Researcher: The surface this binder covers is largely acidic, a patch of loops and neighboring helices on a DUF3828 domain-containing protein from Enterobacterales. The binder is a 79-residue minibinder that meets it mainly through two helices.

Target sequence: MRALLLVSLLLMSCITHAQTPEATVRDFYHFYLTDFVADNHENPLNSAKMQQYVAKETLTRLKTIQDIEEQEIVDADYFTYCQDYAAEWIPALDVGTARDDAGGKVLDVWLGIQDGKKLKLRDYLRQEDGNWKIYRVVDVSNGFEQNIFDDNAISAARAHAATLSQH

Starting binder: MTAVEIQVRYMRRRLEKGYKNIIKNPDVTEEEVYDRLSKYANRLAAEGVLSKLSEEEKEEIKQGFLDEFIELFREYKAQ

Computed backbone of the complex, before any changes:
């Protein structure tokens, strides 16, 4: 009787320690913005913390794209859609409530302070090894997506890069 | 053009976009422009082939661009 109850409590404890989609996204952007402000001179895509928050395929695609000279698929930061940001964006971060989307979750993020307005992003999440991970980010405010899953765009970027080495 | 030369040209284009975004705030100071571009330049120098350059080489490239954009900012504010 007591041993069965103890096992049930341990299982419930494990479940209650899992991050929600909302907490995952909030913790990610807090880390990501703080890392930029700290100016550590490192490529964030290589950080071990990125693997905690971002889907493996997404990180792999971003690294691949980043290595293509003069590619225009990811022209602004993929996760913020900005070139840079200031420290006051961190306390102003606002993360919405997750909703179901195609077997995963989707939620909105309000980022930055520009002319009294925040940039509205949309983050899509799926589970990897029992953890919620960000796999896709869209700029809702501008109706725009840096589409890292477009293999034709990647092929075109590689072809363009090849012409640069010929000159 | 070498891969480094191509990536340096691309770095300048991205820094220019960052600069244009920063100066949308009419109250931004020169110190703020320098600080934000410096951090962005450090991020860009950590990408791809540039990450393999020596720290001295990366600093020289970065400082050249920062000097250029700060001069541009001073001219902009003098208008």
């Amino acid at each position: 009787m007591r041993a069965l109850l103890l096992v049930s409590l341990l299982l419930m404890s494990c479940i209650t320690h899992a991050q929600t989609p909302e907490a995952t996204v909030r913790d990610f952007y807090h880390f990501y913005l703080t890392d930029f402000v700290a100016d550590n001179h490192e490529n964030p895509l290589n950080s071990a913390k990125m693997q905690q928050y971002v889907a493996k395929e997404t990180l792999t695609r971003l690294k691949t794209i980043q290595d293509i000279e003069e590619q225009e698929i990811v022209d602004a930061d993929y996760f913020t859609y900005c070139q840079d940001y200031a420290a006051e964006w961190i306390p102003a971060l606002d993360v919405g409530t997750a909703r179901d989307d195609a077997g995963g979750k989707v939620l909105d993020v309000w980022l930055g302070i520009q002319d009294g307005k925040k940039l509205k992003l949309r983050d899509y999440l799926r589970q990897e090894d029992g953890n919620w991970k960000i796999y896709r980010v869209v700029d809702v405010s501008n109706g725009f997506e840096q589409n890292i899953f477009d293999d034709n765009a990647i092929s075109a970027a590689r072809a363009h890069a090849a012409t640069l080495s010929q000159h | 053009m070498t891969a480094v030369e191509i990536q340096v040209r691309y770095m300048r284009r991205r820094l220019e976009k960052g600069y244009k975004n920063i100066i949308k705030n009419p109250d931004v100071t020169e110190e703020e422009v320098y600080d934000r571009l410096s951090k962005y330049a450090n991020r860009l120098a950590a990408e791809g082939v540039l990450s393999k350059l020596s720290e001295e080489e990366k600093e020289e490239i970065k400082q050249g661009f920062l000097d250029e954009f700060i001069e541009l900012f001073r001219e902009y504010k003098a208008q």

Modeller: All structures and binding effects discussed here are computed, and none is measured. Each mutant is built on the best design so far, the reference, and compared with it.

Researcher: Binder Y40 rests against target Q83, and binder E47 touches and hydrogen-bonds to target Q66. What do Y40L and E47Q do together?

Modeller: Predicted binding is stronger, and both replacements enter the reference. The new side chains keep the same partners, although the hydrogen bond to target Q66 goes. On the binder's first helix, A3 now meets target E69, and Q7 bonds to the backbone of target E70. Shedding a negative charge near an acidic surface may help, but neither replacement can be credited alone.

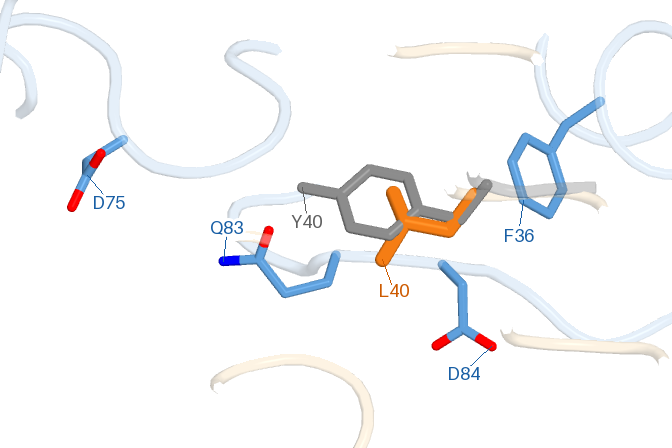
Y40L beside target F36, D75, Q83 and D84, with the old side chain gray, the new one orange and target residues blue. Only one of the repeated predictions is pictured each time, with dashes for its possible hydrogen bonds; the discussion ignores those that don't recur across predictions.

Researcher: K17, on the binder's first helix, forms a salt bridge with target D75 and lies against target Q83. What about K17H?

Modeller: The predicted effect is strongly negative. No reliable bound arrangement emerges, so there are no new contacts to describe. Histidine is shorter and mostly uncharged, and probably cannot sustain the salt bridge.

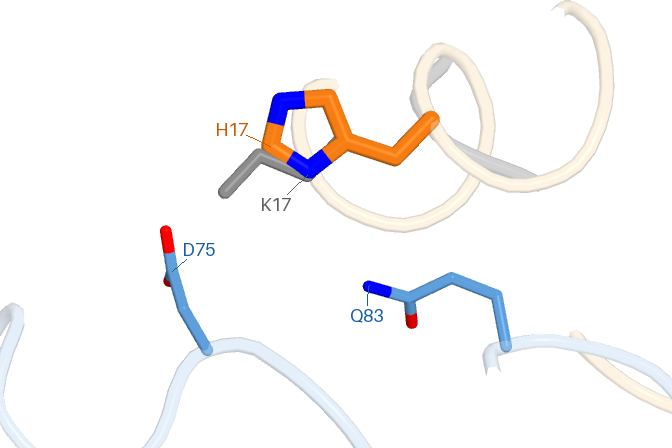
K17H with target D75 and Q83.

Researcher: Binder Q47 sits in a loop and touches target Q66. How does Q47N fare?

Modeller: It is computed to be highly unfavorable, and the binder's placement becomes uncertain. Asparagine keeps the amide but is one carbon shorter, which suggests that reach matters here.

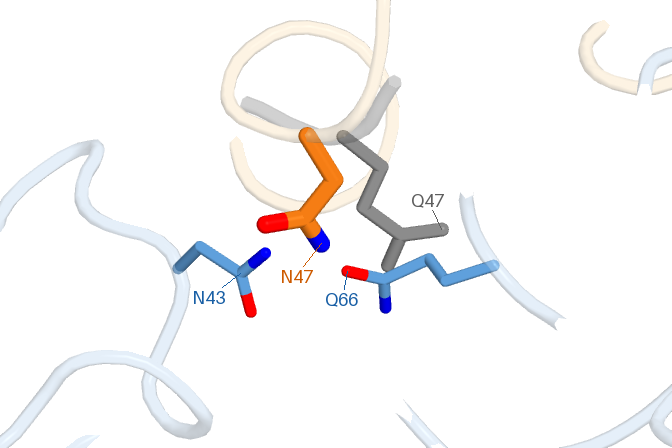
Q47N laid onto the reference pose, near target N43 and Q66.

Researcher: Binder R14, on the first helix, lies against target D75, A76 and Q83, hydrogen-bonding to that glutamine and to the aspartate's backbone. What follows from R14V?

Modeller: Predicted binding is much weaker. Valine only grazes target Q83, and binder Q7 and Y10 lose hydrogen bonds too. A short, branched side chain seems unable to span the gap to this target loop.

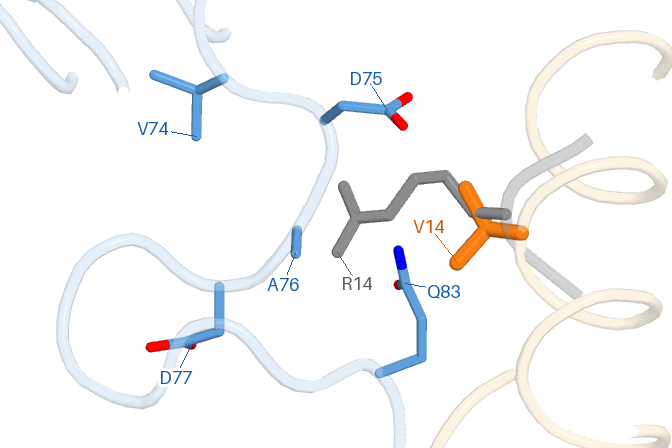
R14V among target V74, D75, A76, D77 and Q83.

Researcher: On the second helix, binder K39 touches target F36 and D39 and bonds to the backbone of target V37. Binder R43 forms a salt bridge with target D35 and touches target F36 and P44. What about K39Q with R43E?

Modeller: The pair is computed to be very unfavorable, with no dependable pose. Removing two positive charges and placing a negative one near target D35 plausibly causes repulsion, though each replacement's share is unknown.

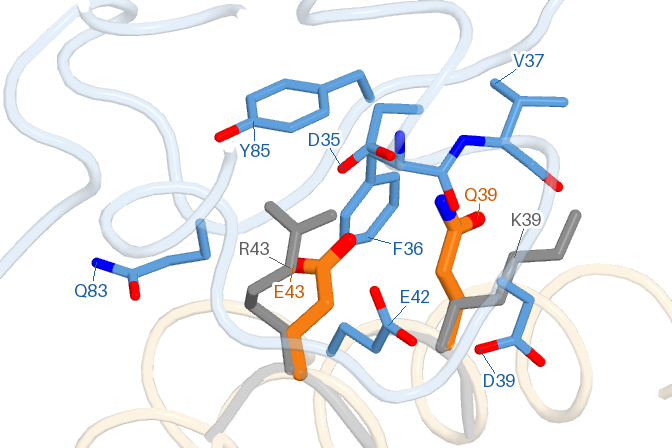
K39Q and R43E laid onto the reference pose, near target D35, F36, V37 and D39.

Researcher: Suppose K17R changes the binder's partner for target D75, while A46R replaces a second-helix alanine lying against target E42 and N43.

Modeller: Predicted binding is far weaker. Binder R17 keeps the salt bridge, and binder R46 adds one to target D39, plus bonds to the backbone of target N40 and E42. Binder N42 loses its bond to target H41, and binder R43 leaves target P44. The contacts do not explain so large a setback.

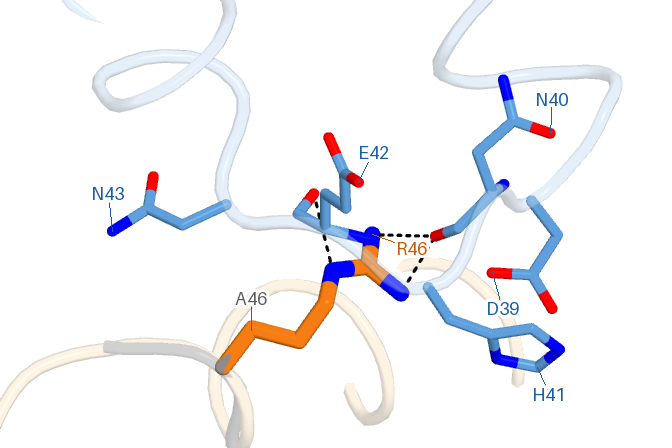
A46R beside target D39, N40, H41, E42 and N43.

Researcher: Binder K24 only brushes target Q114, whereas binder N42 hydrogen-bonds to target D39 and H41. What do K24Y and N42T give?

Modeller: Their predicted effect is sharply negative. The tyrosine still just brushes target Q114, and the threonine scarcely reaches target H41. The binder shifts, losing first-helix contacts. The asparagine's bonds may help hold it in register, but this mutant cannot isolate that.

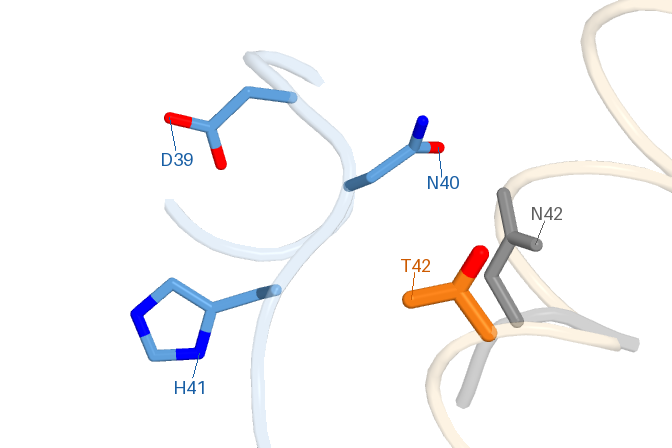
N42T with target D39, N40 and H41.

Researcher: What about R43V, at the binder's salt bridge to target D35, with E55T, where the third helix skims target H41?

Modeller: Predicted binding is much weaker, and the binder cannot be placed reliably. Both mutants that replace binder R43 fare badly, consistent with a need for its length and charge, although each carries another replacement.

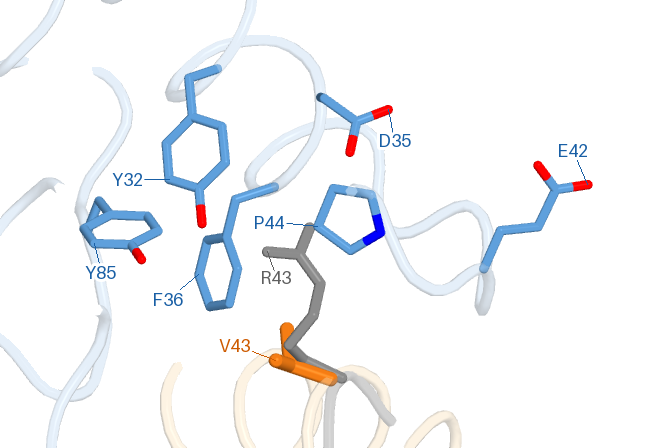
R43V laid onto the reference pose, near target Y32, D35, F36 and P44.

Researcher: Binder R14 spans target D75, A76 and Q83, and binder R36, on the second helix, forms a salt bridge with target D84. How do R14K and R36F compare?

Modeller: Together they are computed to be strongly unfavorable. Lysine holds target D75 through a backbone bond and a salt bridge but gives up target A76 and Q83. Phenylalanine touches target F36, Q83 and D84 without any charge pairing. Either loss could be responsible.

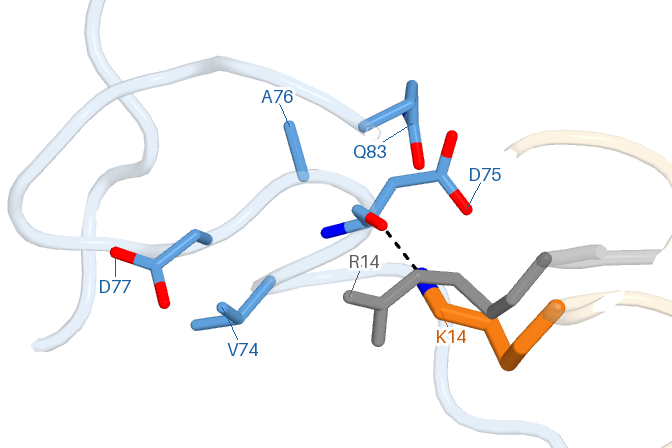
R14K among target V74, D75, A76, D77 and Q83.

Researcher: Binder M1 lightly touches target L164, S165 and H167, and binder I6, early in the first helix, rests on target E69, E70 and L164. What happens with M1Q and I6V?

Modeller: Predicted binding is essentially unchanged, so the reference stays. Glutamine grazes target L164, and valine keeps target E70 and L164 while losing E69. The full bulk of isoleucine appears dispensable.

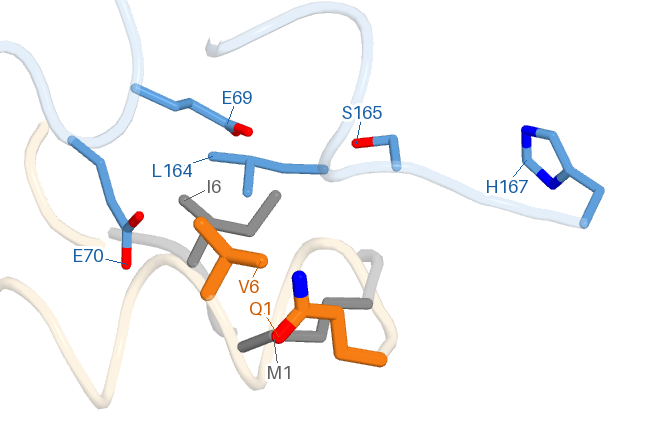
I6V and M1Q with target E69, E70, L164, S165 and H167.

Researcher: And the same M1Q alongside Q47H, at the binder's contact with target Q66?

Modeller: The predicted effect is heavily negative, leaving no trustworthy pose. Because M1Q is tolerated alongside I6V, suspicion falls on histidine, whose ring may be a poor substitute for glutamine's flexible reach.

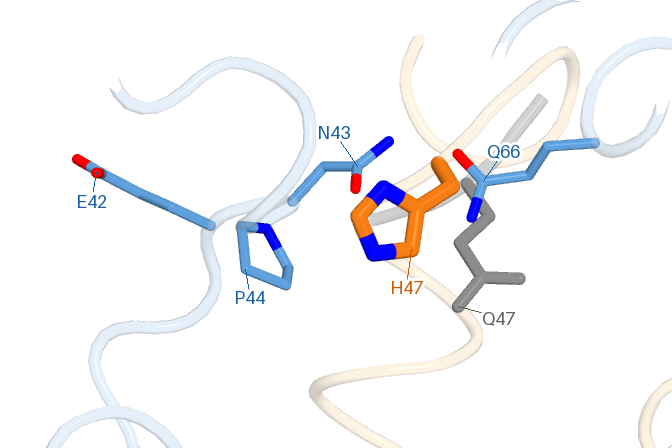
Q47H laid onto the reference pose, near target E42, N43, P44 and Q66.

Researcher: Binder Y10, on the first helix, lies against target E70 and hydrogen-bonds to target Q71 and the backbone of target V74. What if Y10K comes with K39N, at the contact with target F36, V37 and D39?

Modeller: Predicted binding is far weaker. The new lysine hardly reaches target Q71 and V74, the asparagine retains only target F36, and binder R13 loses its salt bridge to target E72. Both helices seem to loosen, so a positive charge is not automatically useful on this acidic surface.

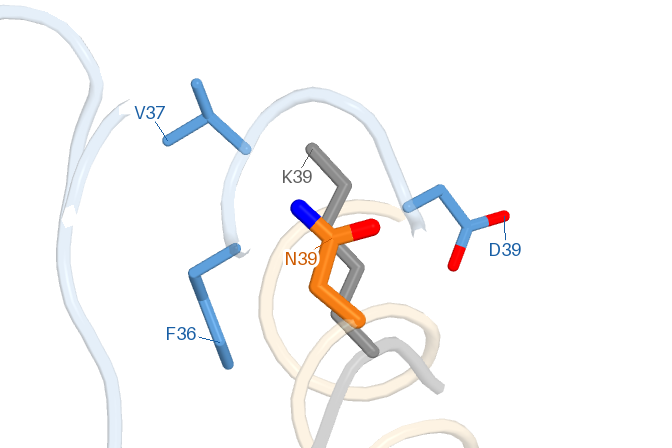
K39N beside target F36, V37 and D39.

Researcher: Binder I6 touches target E69, E70 and L164, and binder Q7 bonds to the backbone of target E70. What about I6P with Q7S?

Modeller: That mutant is computed to be unfavorable. Proline keeps target E70 and L164, but serine finds no lasting partner. Binder R43 gains bonds to target Y32 and D77, while binder R13 loses its salt bridge. Proline may disturb the helix, though the serine could also contribute.

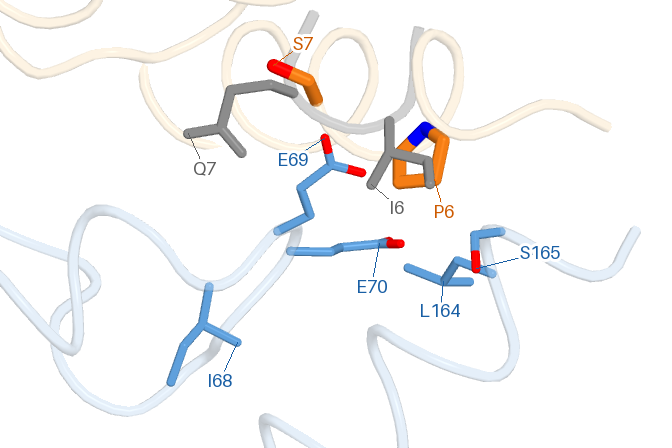
I6P and Q7S with target I68, E69, E70, L164 and S165.

Researcher: Binder T2, just before the first helix, makes glancing contact with target H167. What does T2L do?

Modeller: Predicted binding is weaker. Leucine settles against target H167, but the first helix loses polar links to target E70, Q71 and E72. A closer fit at the tip may come at their expense.

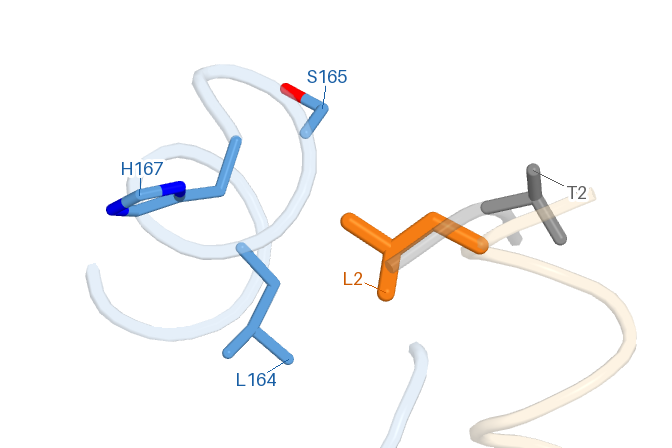
T2L near target L164, S165 and H167.

Researcher: How does R14Y fare, replacing the binder arginine that lies across target D75, A76 and Q83?

Modeller: The predicted effect is positive, and this mutant becomes the reference. Tyrosine keeps those neighbors and hydrogen-bonds to the backbone of target D77, while binder N21 gains a bond to target Q83. Taken with the valine and lysine mutants, this suggests that a large, flat, hydrogen-bonding group matters more here than charge.

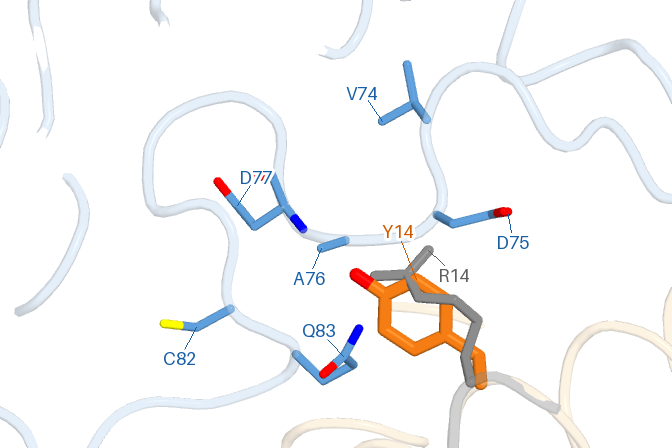
R14Y among target D75, A76, D77, C82 and Q83.

Researcher: I6G removes the binder side chain touching target E69, E70 and L164, and Y14R puts arginine back against target D75, A76 and Q83. What is their joint effect?

Modeller: Predicted binding is stronger, and both are carried forward. Glycine only skims target E69 and E70, and arginine recovers its earlier contacts. Binder R9 now lies against target E70 and binder R13 bonds to the backbone of target Q71, although binder Y10 lets go of both those residues. This design differs from the reference before R14Y only by I6G, so glycine accounts for the gain over that one, perhaps by making room at the target loop. Glycine combined with binder Y14 is untested.

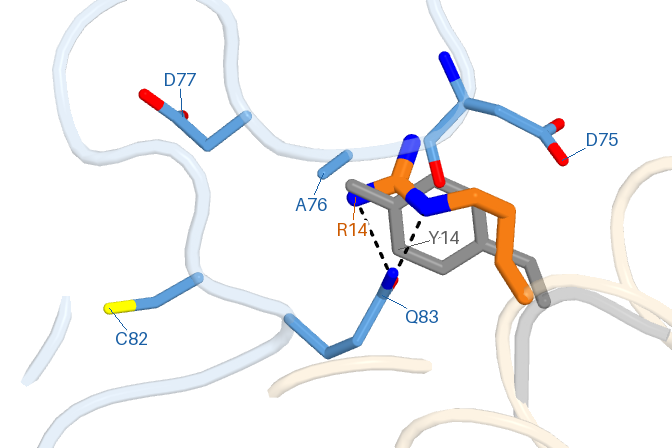
Y14R with target D75, A76, D77, C82 and Q83.

Researcher: Binder A3, at the start of the first helix, touches target E69. What about A3L?

Modeller: It is computed to be unfavorable. Leucine keeps that contact and adds target L164 and S165, so the contacts offer no clear explanation.

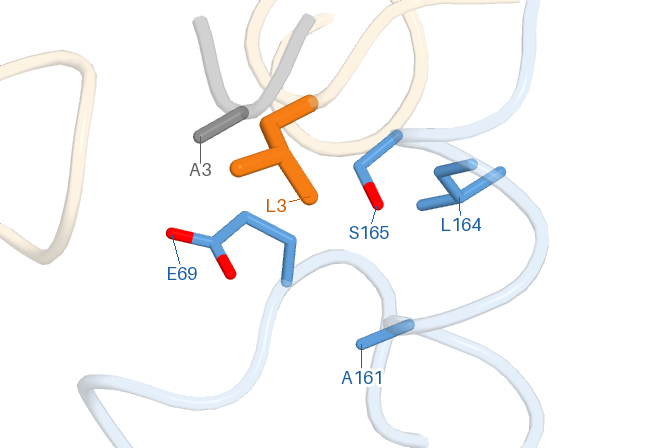
A3L beside target E69, A161, L164 and S165.

Researcher: Binder Y10 bonds to the backbone of target V74, and binder K17 pairs with target D75. What comes of Y10F with K17H?

Modeller: Predicted binding is much weaker. Phenylalanine, lacking the hydroxyl, only brushes target E70, Q71, V74 and D75. Histidine touches target Q83 but makes no salt bridge. K17H is already very unfavorable alone, so the cost of Y10F remains uncertain.

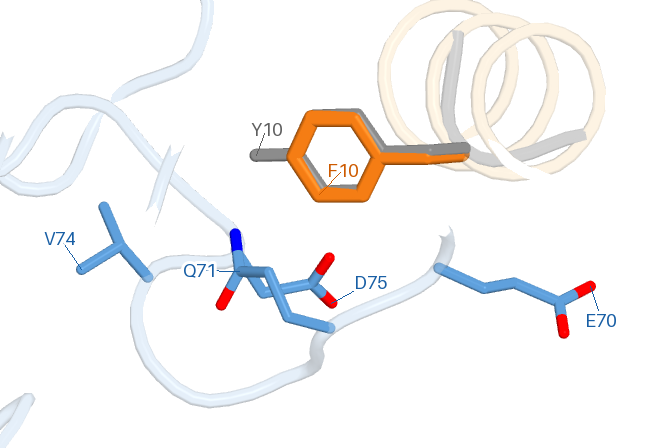
Y10F with target E70, Q71, V74 and D75.

Researcher: Which design is best overall?

Modeller: The one carrying I6G, Y40L and E47Q, with the original arginine at binder position 14. Its predicted binding is much stronger than the starting binder's, and its interface is modelled with confidence.

Final binder: MTAVEGQVRYMRRRLEKGYKNIIKNPDVTEEEVYDRLSKLANRLAAQGVLSKLSEEEKEEIKQGFLDEFIELFREYKAQ

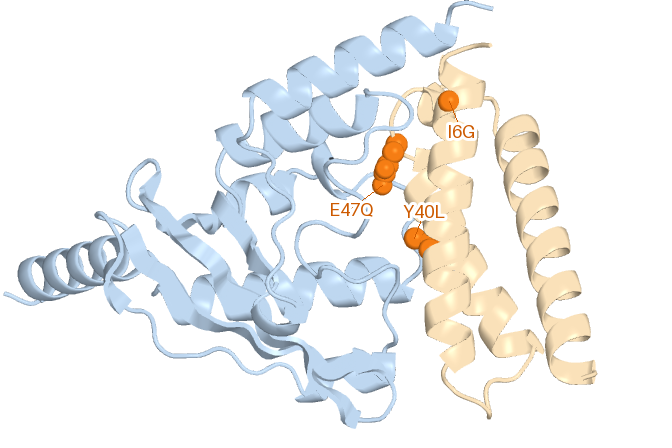
The whole final complex, with the target pale blue, the binder pale orange and the side chains that differ from the start as orange spheres.

Researcher: What does this target want from a binder?

Modeller: The predictions favor long, positive side chains placed against particular acids: binder R9 at target E70, binder R13 and K17 at target D75, binder R36 at target D84, and binder R43 at target D35. Of these, only K17 is tested alone. They also favor arginine or tyrosine at binder position 14, covering target D75, A76 and Q83. Paired replacements suggest keeping the hydrogen bonds from binder Y10, K39 and N42. Glycine is preferred at binder position 6, as is the combination of binder L40 and Q47 facing target Q83 and Q66.

They disfavor histidine at binder position 17, valine at 14, asparagine and probably histidine at 47, leucine at 2 or 3, and probably any loss of the charge at 43. Extra contacts alone are a poor guide, since several mutants add them and still have weaker predicted binding.